Substitutions in an antibody against a bacterial UPF0175 family protein

The target, a bacterial UPF0175 family protein: MSLLLDIPDTVLEAMRIPPQERAQRLKTELAVLLYAQGILPFSKACELAGMSRLEFSLLLGKRGIPRQYTEQDLQDDLNYAMRE

The starting antibody Fv: VH: QVQLQQWGAGLLKPSETLSLTCAVYGGSFSGHSLSWIRQPPGKGLEWIGEILSFGEINYNPSLKSRVTISVDTSKNQFSLKLSSVTAADTAVYYCARFLLDLDDVEGYNWGQGTLVTVSS VL: DVVMTQSPLSLPVTPGEPASISCRSSQSLVVDDDISVLDWYLQKPGQSPQLLIYLGSNRASGVPDRFSGSGSGTDFTLKISRVEAEDVGVYYCMQWALLPTTFGQGTKVEIK

In silico complex, binder last:
């Protein structure tokens, strides 16, 4: 169901990220990278980062990553509007 | 409801390190941005830096060589250090918490401000 | 850096009359759909900045309806439909869409 990544202890110990923040930081960085590379659609990148659309959009803006509007993003927007 | 209180030494000599702490009360510590902002007397506002919700720290490029922002989540506090101060660093320093919620503005909170004076 | 340009920088007003403050950014502040991360603050004499308008046009809780914000992208306006004596102070626009967070120079509103 979910994917587990085994990151070696020596790599974790070299990270300049407080231990209690590592998991969330790694998910956020993966979400941004996979989105910027066109691998994840916007809604799935938000889900991976655990962020709202507004928060993730803000993060992309702060990093200078343009929003990539795709056919899937259009479909997600339509599905969201119809739920309401 | 969320309130920010800040403290630290208000009088410094040149070359010393400015150190301020901000505590968050009355609600969630977390925010999209925990920021430090300063205002020289009679002048405008200048953003110093921030800690984002997932721990990323961003600094104003004009200050980044001298600034350290840190967080202590066990105490609901975040701190500012500014090294090698000069008279140009004399300002009121504010901490602020920004949480974007289209339905709730209570996520915009500022501390009371701390005047830091660097003697000549 | 995103440059935020306010005009006017000084705005003497007569109580009861309208006032308008412009804020222009050197880059678009839109982060999602039509949401621009541009806020307006009033700093009354001797006080911390207080939020008036968030995300371009949303009035903060407790802010009188004589205050309104409009604009999107790069051009933003704060309007006061009828200025009152308690509205004096320095108004700032702030963007935190792009790094670094930047402020306008401030607009000092004072009674003639």
């Amino acid at each position: 169901m979910s994917l587990l990544l085994d990151i070696p202890d020596t790599v974790l110990e070299a990270m300049r990220i407080p231990p209690q923040e590592r998991a969330q930081r790694l998910k956020t960085e993966l979400a941004v990278l996979l989105y910027a590379q066109g691998i994840l659609p916007f809604s799935k990148a938000c889900e991976l980062a655990g962020m709202s659309r507004l928060e993730f959009s803000l993060l992309l803006g702060k990093r200078g990553i343009p929003r990539q509007y795709t056919e899937q993003d259009l479909q997600d927007d339509l599905n969201y509007a119809m739920r309401e | 409801q969320v309130q920010l209180q800040q403290w630290g030494a208000g009088l410094l000599k040149p070359s010393e390190t400015l150190s301020l702490t901000c505590a968050v009360y009355g609600g969630s510590f977390s925010g999209h941005s925990l920021s430090w902002i300063r205002q020289p007397p009679g002048k405008g506002l200048e953003w110093i830096g921030e800690i984002l919700s997932f721990g990323e720290i961003n600094y104003n490029p004009s200050l980044k060589s001298r600034v350290t922002i840190s967080v202590d989540t066990s105490k609901n506090q975040f701190s500012l250090k500014l090294s090698s101060v000069t008279a140009a660093d004399t300002a009121v320093y504010y901490c602020a918490r920004f949480l974007l919620d289209l339905d709730d503005v209570e996520g915009y909170n500022w501390g009371q401000g701390t005047l830091v004076t660097v003697s000549s | 850096d995103v440059v935020m340009t306010q005009s006017p920088l000084s705005l003497p007003v007569t109580p009861g009359e309208p006032a308008s403050i412009s804020c222009r950014s050197s880059q678009s502040l839109v982060v999602d759909d039509d949401i621009s991360v541009l806020d307006w603050y009033l700093q009354k004499p001797g006080q911390s900045p207080q939020l008036l308008i968030y995300l371009g046009s949303n009035r903060a809780s407790g802010v009188p309806d004589r205050f309104s914000g409009s604009g999107s992208g790069t051009d933003f306006t704060l309007k006061i439909s009828r200025v009152e004596a308690e509205d004096v102070g320095v108004y700032y626009c702030m963007q935190w869409a792009l790094l670094p967070t930047t402020f306008g120079q401030g607009t000092k509103v004072e009674i003639k």

The site centers on a helical stretch of the target, where Leu54, Leu58 and Leu59 lie among the charged Arg53, Glu55, Lys62 and Arg63. Numbering is sequential along each chain, with no antibody scheme applied. Every structure and effect here comes from computer prediction, and none is measured. Each step is compared with the reference, the best design so far.

The first step is heavy-chain E50Y in CDR-H2, where Glu50 forms a salt bridge with the target's Lys62. The predicted effect is strongly negative, and no reliable pose emerges. Tyrosine is bulkier and neutral, so it probably cannot stand in as the lysine's partner.

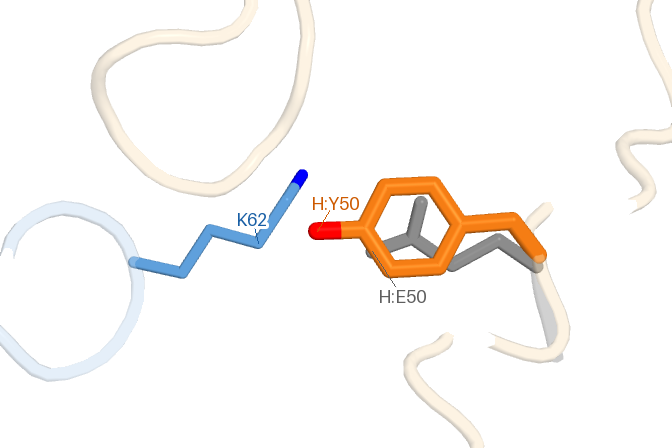
Heavy-chain E50Y overlaid on the reference pose near Lys62, with the old side chain gray, the new one orange and target residues blue. These views use one predicted model apiece and draw its polar contacts as dashes; the text goes by what most predictions agree on, which may be fewer bonds.

Heavy-chain F54I changes a CDR-H2 ring that rests against the target's Arg25, Thr28, Met51 and Leu59. It is predicted to improve binding and becomes the reference. Ile54 keeps these contacts except Met51, and light-chain Asp32 now packs against the target's Arg53. A compact hydrophobic side chain may fit this patch more easily.

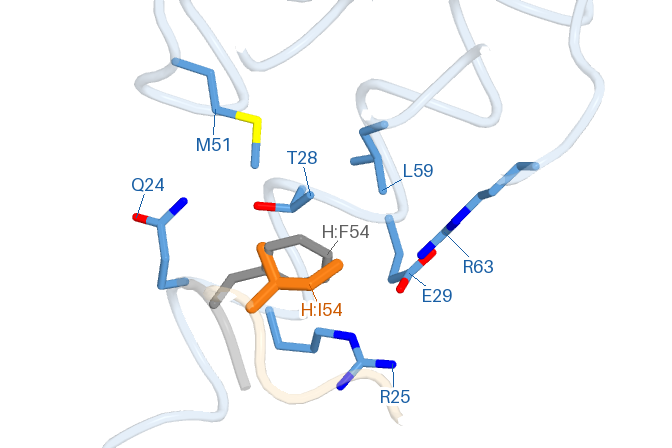
Heavy-chain F54I among target residues including Arg25, Thr28, Met51 and Leu59.

Next, heavy-chain L52F comes with light-chain D32I. Leu52 lies against the target's Lys62, while Asp32, in CDR-L1, forms salt bridges with its Arg53 and Arg67. The pair ranks far worse, with no dependable pose. Crowding or lost charge could be responsible, and this step cannot separate them.

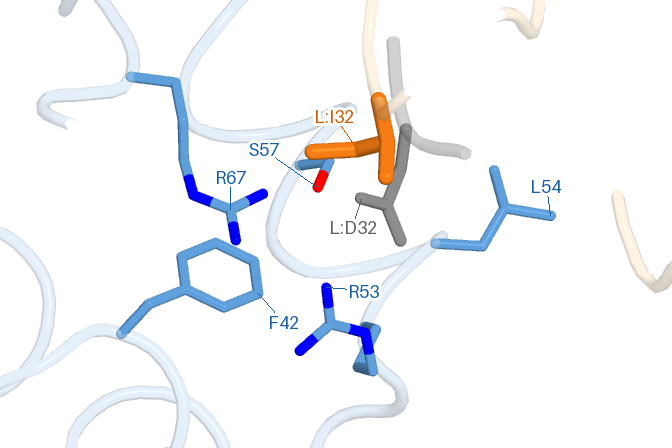
Light-chain D32I overlaid on the reference pose near Phe42, Arg53 and Arg67.

Heavy-chain L52Y tries another ring beside the target's Lys62, together with light-chain V31T, whose valine touches the target's Ser57. This is predicted to weaken binding sharply, and the pose becomes uncertain. The ring may be too large, though threonine could contribute.

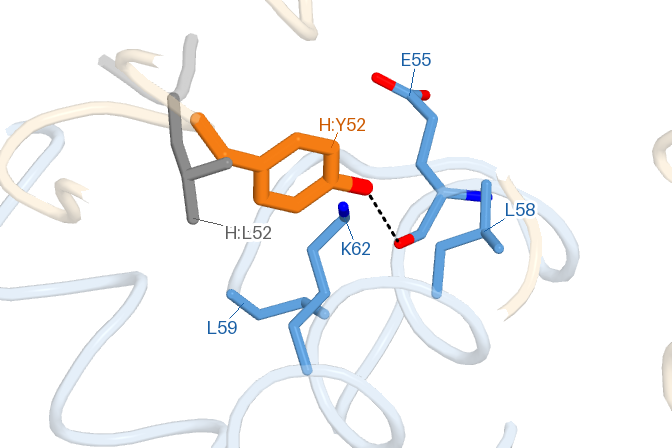
Heavy-chain L52Y with the target's Glu55, Leu58, Leu59 and Lys62.

Heavy-chain L52F now appears alone, again replacing the leucine against the target's Lys62. It ranks far worse and yields no convincing pose. This substitution is therefore enough to account for the third step's result. Phenylalanine is also hydrophobic, so size or shape is the likely problem.

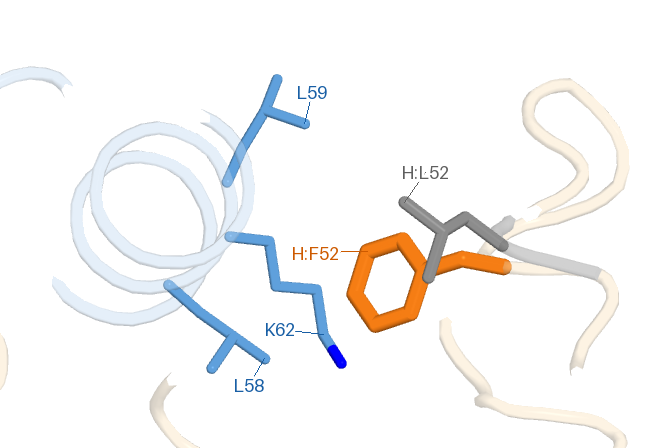
Heavy-chain L52F overlaid on the reference pose near Leu58, Leu59 and Lys62.

Heavy-chain L52I swaps that leucine for its isomer, while light-chain T101K replaces a CDR-L3 threonine that just grazes the target's Lys62. The pair is predicted to destabilize the complex greatly, leaving its arrangement unclear. Isoleucine's earlier branching may fit badly, or the added lysine may repel Lys62.

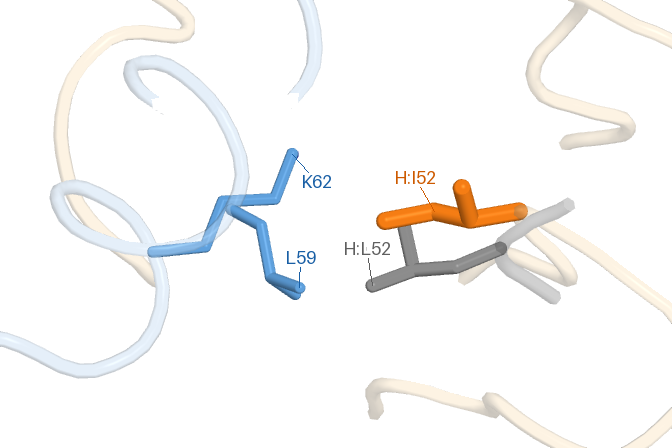
Heavy-chain L52I overlaid on the reference pose near Leu59 and Lys62.

Heavy-chain E50N and light-chain D33I each remove an acid: Glu50 pairs with the target's Lys62, and Asp33 brushes its Arg53. The predicted effect is heavily negative, without a trustworthy pose. Losing the salt bridge is a plausible cause, although neither substitution is isolated.

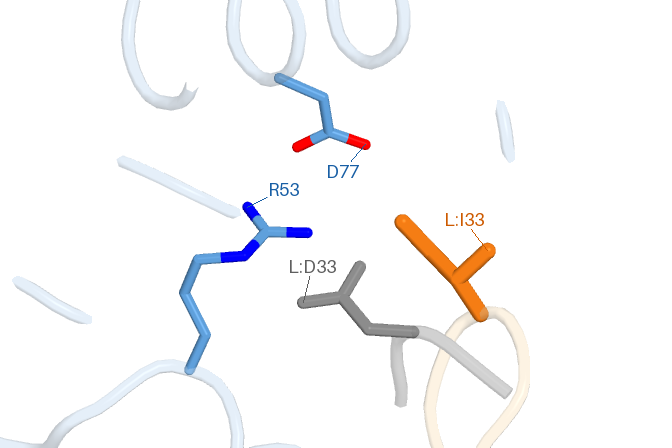
Light-chain D33I overlaid on the reference pose near Arg53 and Asp77.

Light-chain D32I on its own replaces the aspartate paired with the target's Arg53 and Arg67. Predicted binding is essentially unchanged, and the reference stays. Ile32 nestles against the target's Phe42, Arg53, Leu54 and Ser57, so nonpolar packing apparently makes up for the salt bridges.

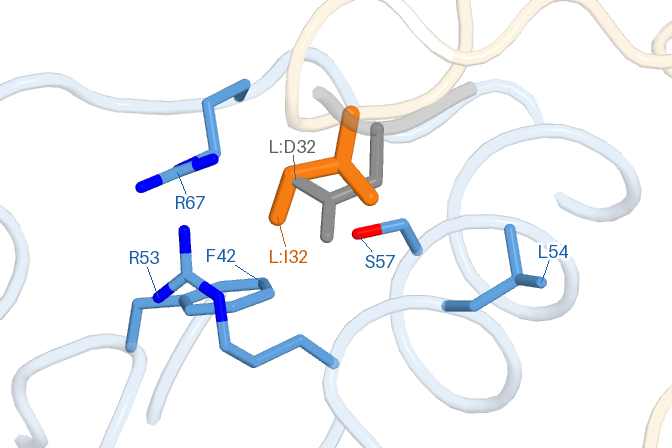
Light-chain D32I with the target's Phe42, Arg53, Leu54, Ser57 and Arg67.

Heavy-chain G55Y and light-chain A97Q enlarge two small residues. Gly55 skims the target's Arg25, and Ala97 sits at the edge of its Leu58, Gly61 and Lys62. The design ranks far worse and has no reliable pose. CDR-H2 may need glycine's backbone freedom, or the polar glutamine may be misplaced.

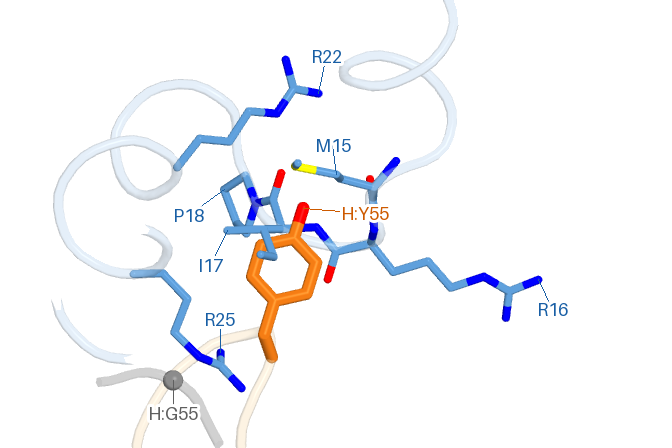
Heavy-chain G55Y overlaid on the reference pose near target residues including Arg22 and Arg25.

Heavy-chain E50W puts tryptophan in place of the glutamate paired with the target's Lys62. It is predicted to impair binding severely, and no clear pose forms. As with tyrosine, a ring seems a poor replacement for the charge.

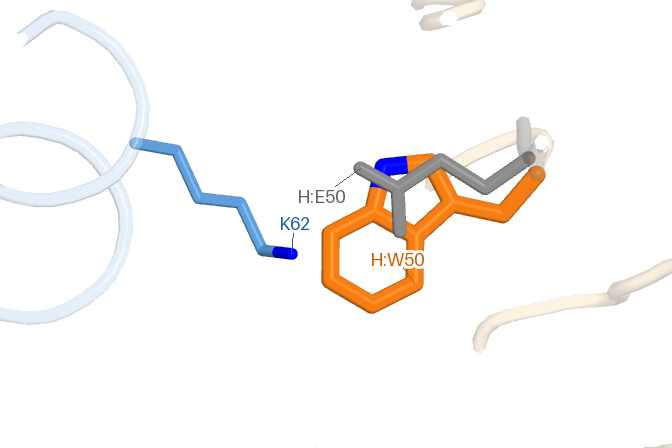
Heavy-chain E50W overlaid on the reference pose near Lys62.

Heavy-chain L102Y, in CDR-H3, is combined with light-chain A97Y. Leu102 has no consistent target contact in the reference, and Ala97 only brushes Leu58, Gly61 and Lys62. The predicted effect is positive, and both are carried forward. Tyr97 packs against the target's Leu58 and Gly61, while Tyr102 still lacks a steady partner. Heavy-chain Ser53 also gains a hydrogen bond to the target's Glu55. The Tyr97 ring may cover surface that alanine leaves open, but the credit belongs to the pair.

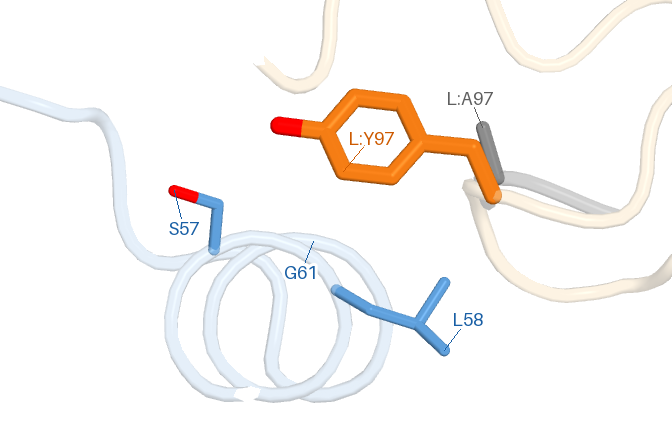
Light-chain A97Y with the target's Ser57, Leu58 and Gly61.

Heavy-chain E50D and light-chain L99Y both alter residues touching the target's Lys62. The variant ranks far worse. Tyr99 still packs against the lysine, but Asp50 hardly reaches it and the salt bridge disappears. Length seems to matter as well as charge, though the tyrosine may share the blame.

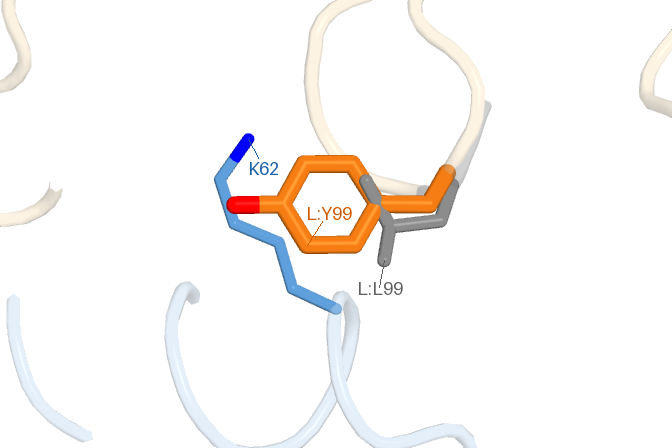
Light-chain L99Y beside the target's Lys62.

Heavy-chain E50R reverses the charge facing the target's Lys62, and light-chain L98Y replaces a leucine resting on its Gly61. Together they are predicted to weaken binding greatly, with no dependable pose. Repulsion between arginine and lysine is a likely contributor.

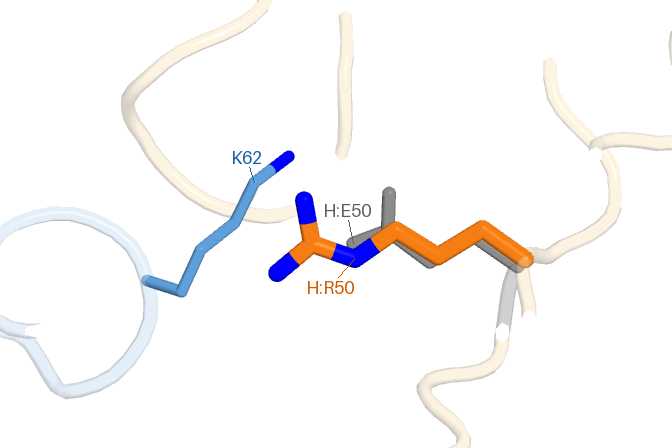
Heavy-chain E50R overlaid on the reference pose near Lys62.

Heavy-chain G55V and light-chain L98M change the glycine near the target's Arg25 and the leucine on its Gly61. The predicted effect is strongly negative, and the pose is uncertain. Valine may strain the loop, but neither position is tested alone.

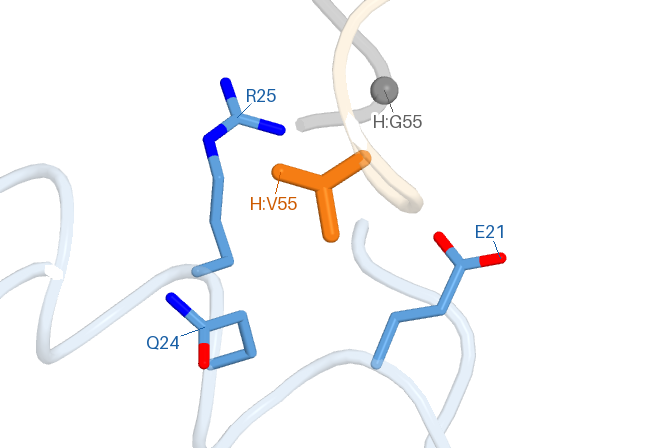
Heavy-chain G55V with the target's Glu21, Gln24 and Arg25.

Heavy-chain L100A comes with light-chain V31N. Leu100 packs against the target's Leu54 and Leu58, while Val31 touches Ser57 and Leu58 and makes a backbone hydrogen bond to Ser57. The pair is predicted to strengthen binding and becomes the reference. The pose shifts: the Ala100 backbone hydrogen-bonds to the target's Ser52, Asn31 hydrogen-bonds to Ser57, and heavy-chain Leu99 moves onto Leu54. Trimming CDR-H3 may let the antibody reseat, with asparagine suiting the serine hydroxyl, though their separate effects are unknown.

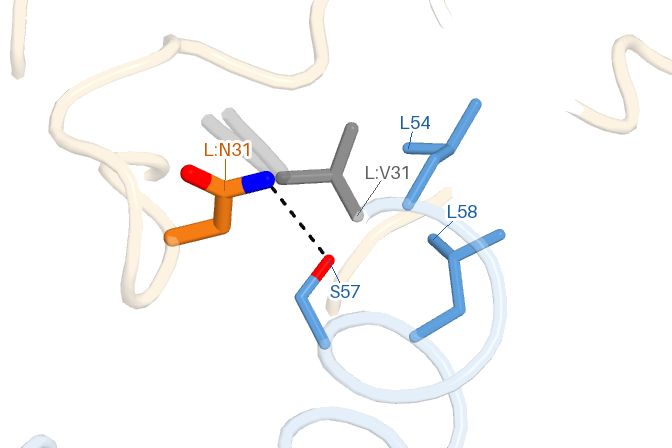
Light-chain V31N with the target's Leu54, Ser57 and Leu58.

Light-chain N31E and D32W change neighbors in CDR-L1. Asn31 bonds to and packs against the target's Ser57, and Asp32 now touches Tyr35 and Phe42, hydrogen-bonding to Tyr35. The variant ranks worse. Glu31 keeps the hydrogen bond without the packing, while Trp32 reaches farther, to Leu60, Pro66 and Arg67. Light-chain Thr101 loses its hydrogen bond to the target's Lys62, so the wider footprint may come at the expense of fit elsewhere.

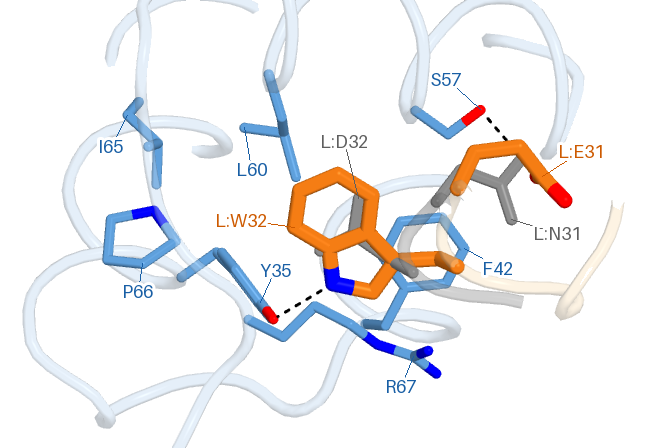
Light-chain D32W and N31E among target residues including Tyr35, Phe42, Ser57 and Arg67.

Heavy-chain Y102N replaces a ring that, in the shifted pose, lies against the target's Arg53 and Leu54. It is predicted to destabilize the complex. Asn102 finds no steady contact, and heavy-chain Leu99 slips off Leu54. A small polar side chain probably cannot cover this patch.

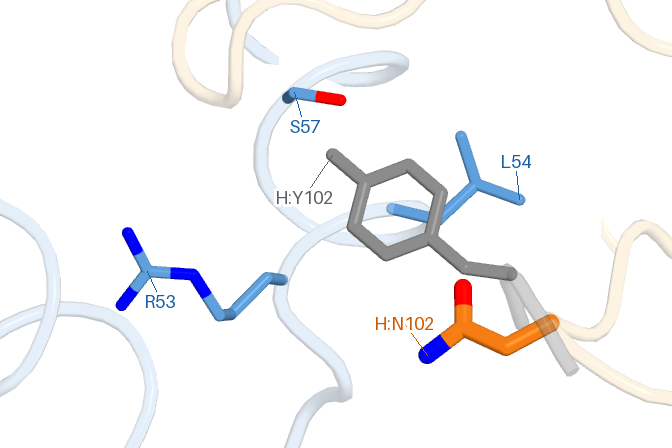
Heavy-chain Y102N with the target's Arg53, Leu54 and Ser57.

Light-chain V37L and Y97I replace a valine grazing the target's Leu58 and a tyrosine resting on its Gly61. The design ranks about the same, so the reference stays. Leu37 reaches the target's Leu54, and Ile97 packs against Leu58 and Gly61 while keeping the backbone hydrogen bond with Lys62. Light-chain Leu98 loses Gly61, so gains and losses may cancel.

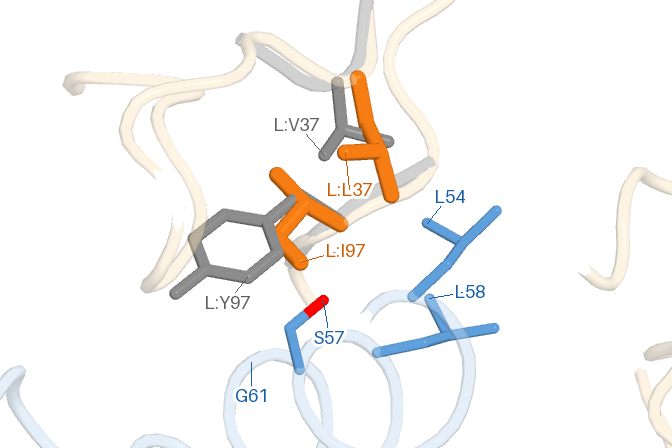
Light-chain Y97I and V37L with the target's Leu54, Ser57, Leu58 and Gly61.

The best design carries heavy-chain F54I, L100A and L102Y with light-chain V31N and A97Y. It ranks far better than the start, and its interface is predicted with confidence.

Its sequence: VH: QVQLQQWGAGLLKPSETLSLTCAVYGGSFSGHSLSWIRQPPGKGLEWIGEILSIGEINYNPSLKSRVTISVDTSKNQFSLKLSSVTAADTAVYYCARFLADYDDVEGYNWGQGTLVTVSS VL: DVVMTQSPLSLPVTPGEPASISCRSSQSLVNDDDISVLDWYLQKPGQSPQLLIYLGSNRASGVPDRFSGSGSGTDFTLKISRVEAEDVGVYYCMQWYLLPTTFGQGTKVEIK

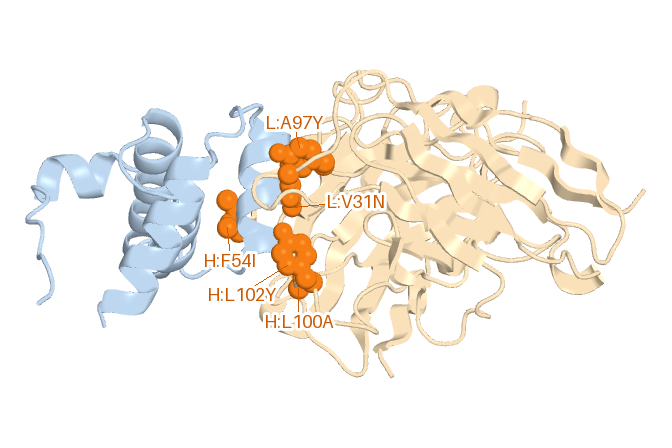
The final complex, with the target pale blue, the antibody pale orange and side chains that differ from the start as orange spheres.

Above all, the predictions favor preserving the setting of the target's Lys62: heavy-chain Glu50 for charge and reach, with heavy-chain Leu52 and light-chain Leu99 packed alongside. Every variant changing heavy-chain 50 or 52 ranks far worse, and rings there are especially worth avoiding. Heavy-chain Gly55 and light-chain Leu98 also look best left alone, though that evidence comes only from paired substitutions.

Elsewhere, the predictions favor isoleucine over phenylalanine at heavy-chain 54, against the target's Thr28, Met51 and Leu59, and tyrosine over asparagine at heavy-chain 102, against its Arg53 and Leu54. A small residue at heavy-chain 100 works together with asparagine at light-chain 31, facing the target's Ser57. Light-chain 97 appears suited to a sizable hydrophobic side chain near the target's Gly61. Light-chain 32 tolerates aspartate or isoleucine in the earlier pose, but added contact alone, as with tryptophan there, does not ensure better predicted binding.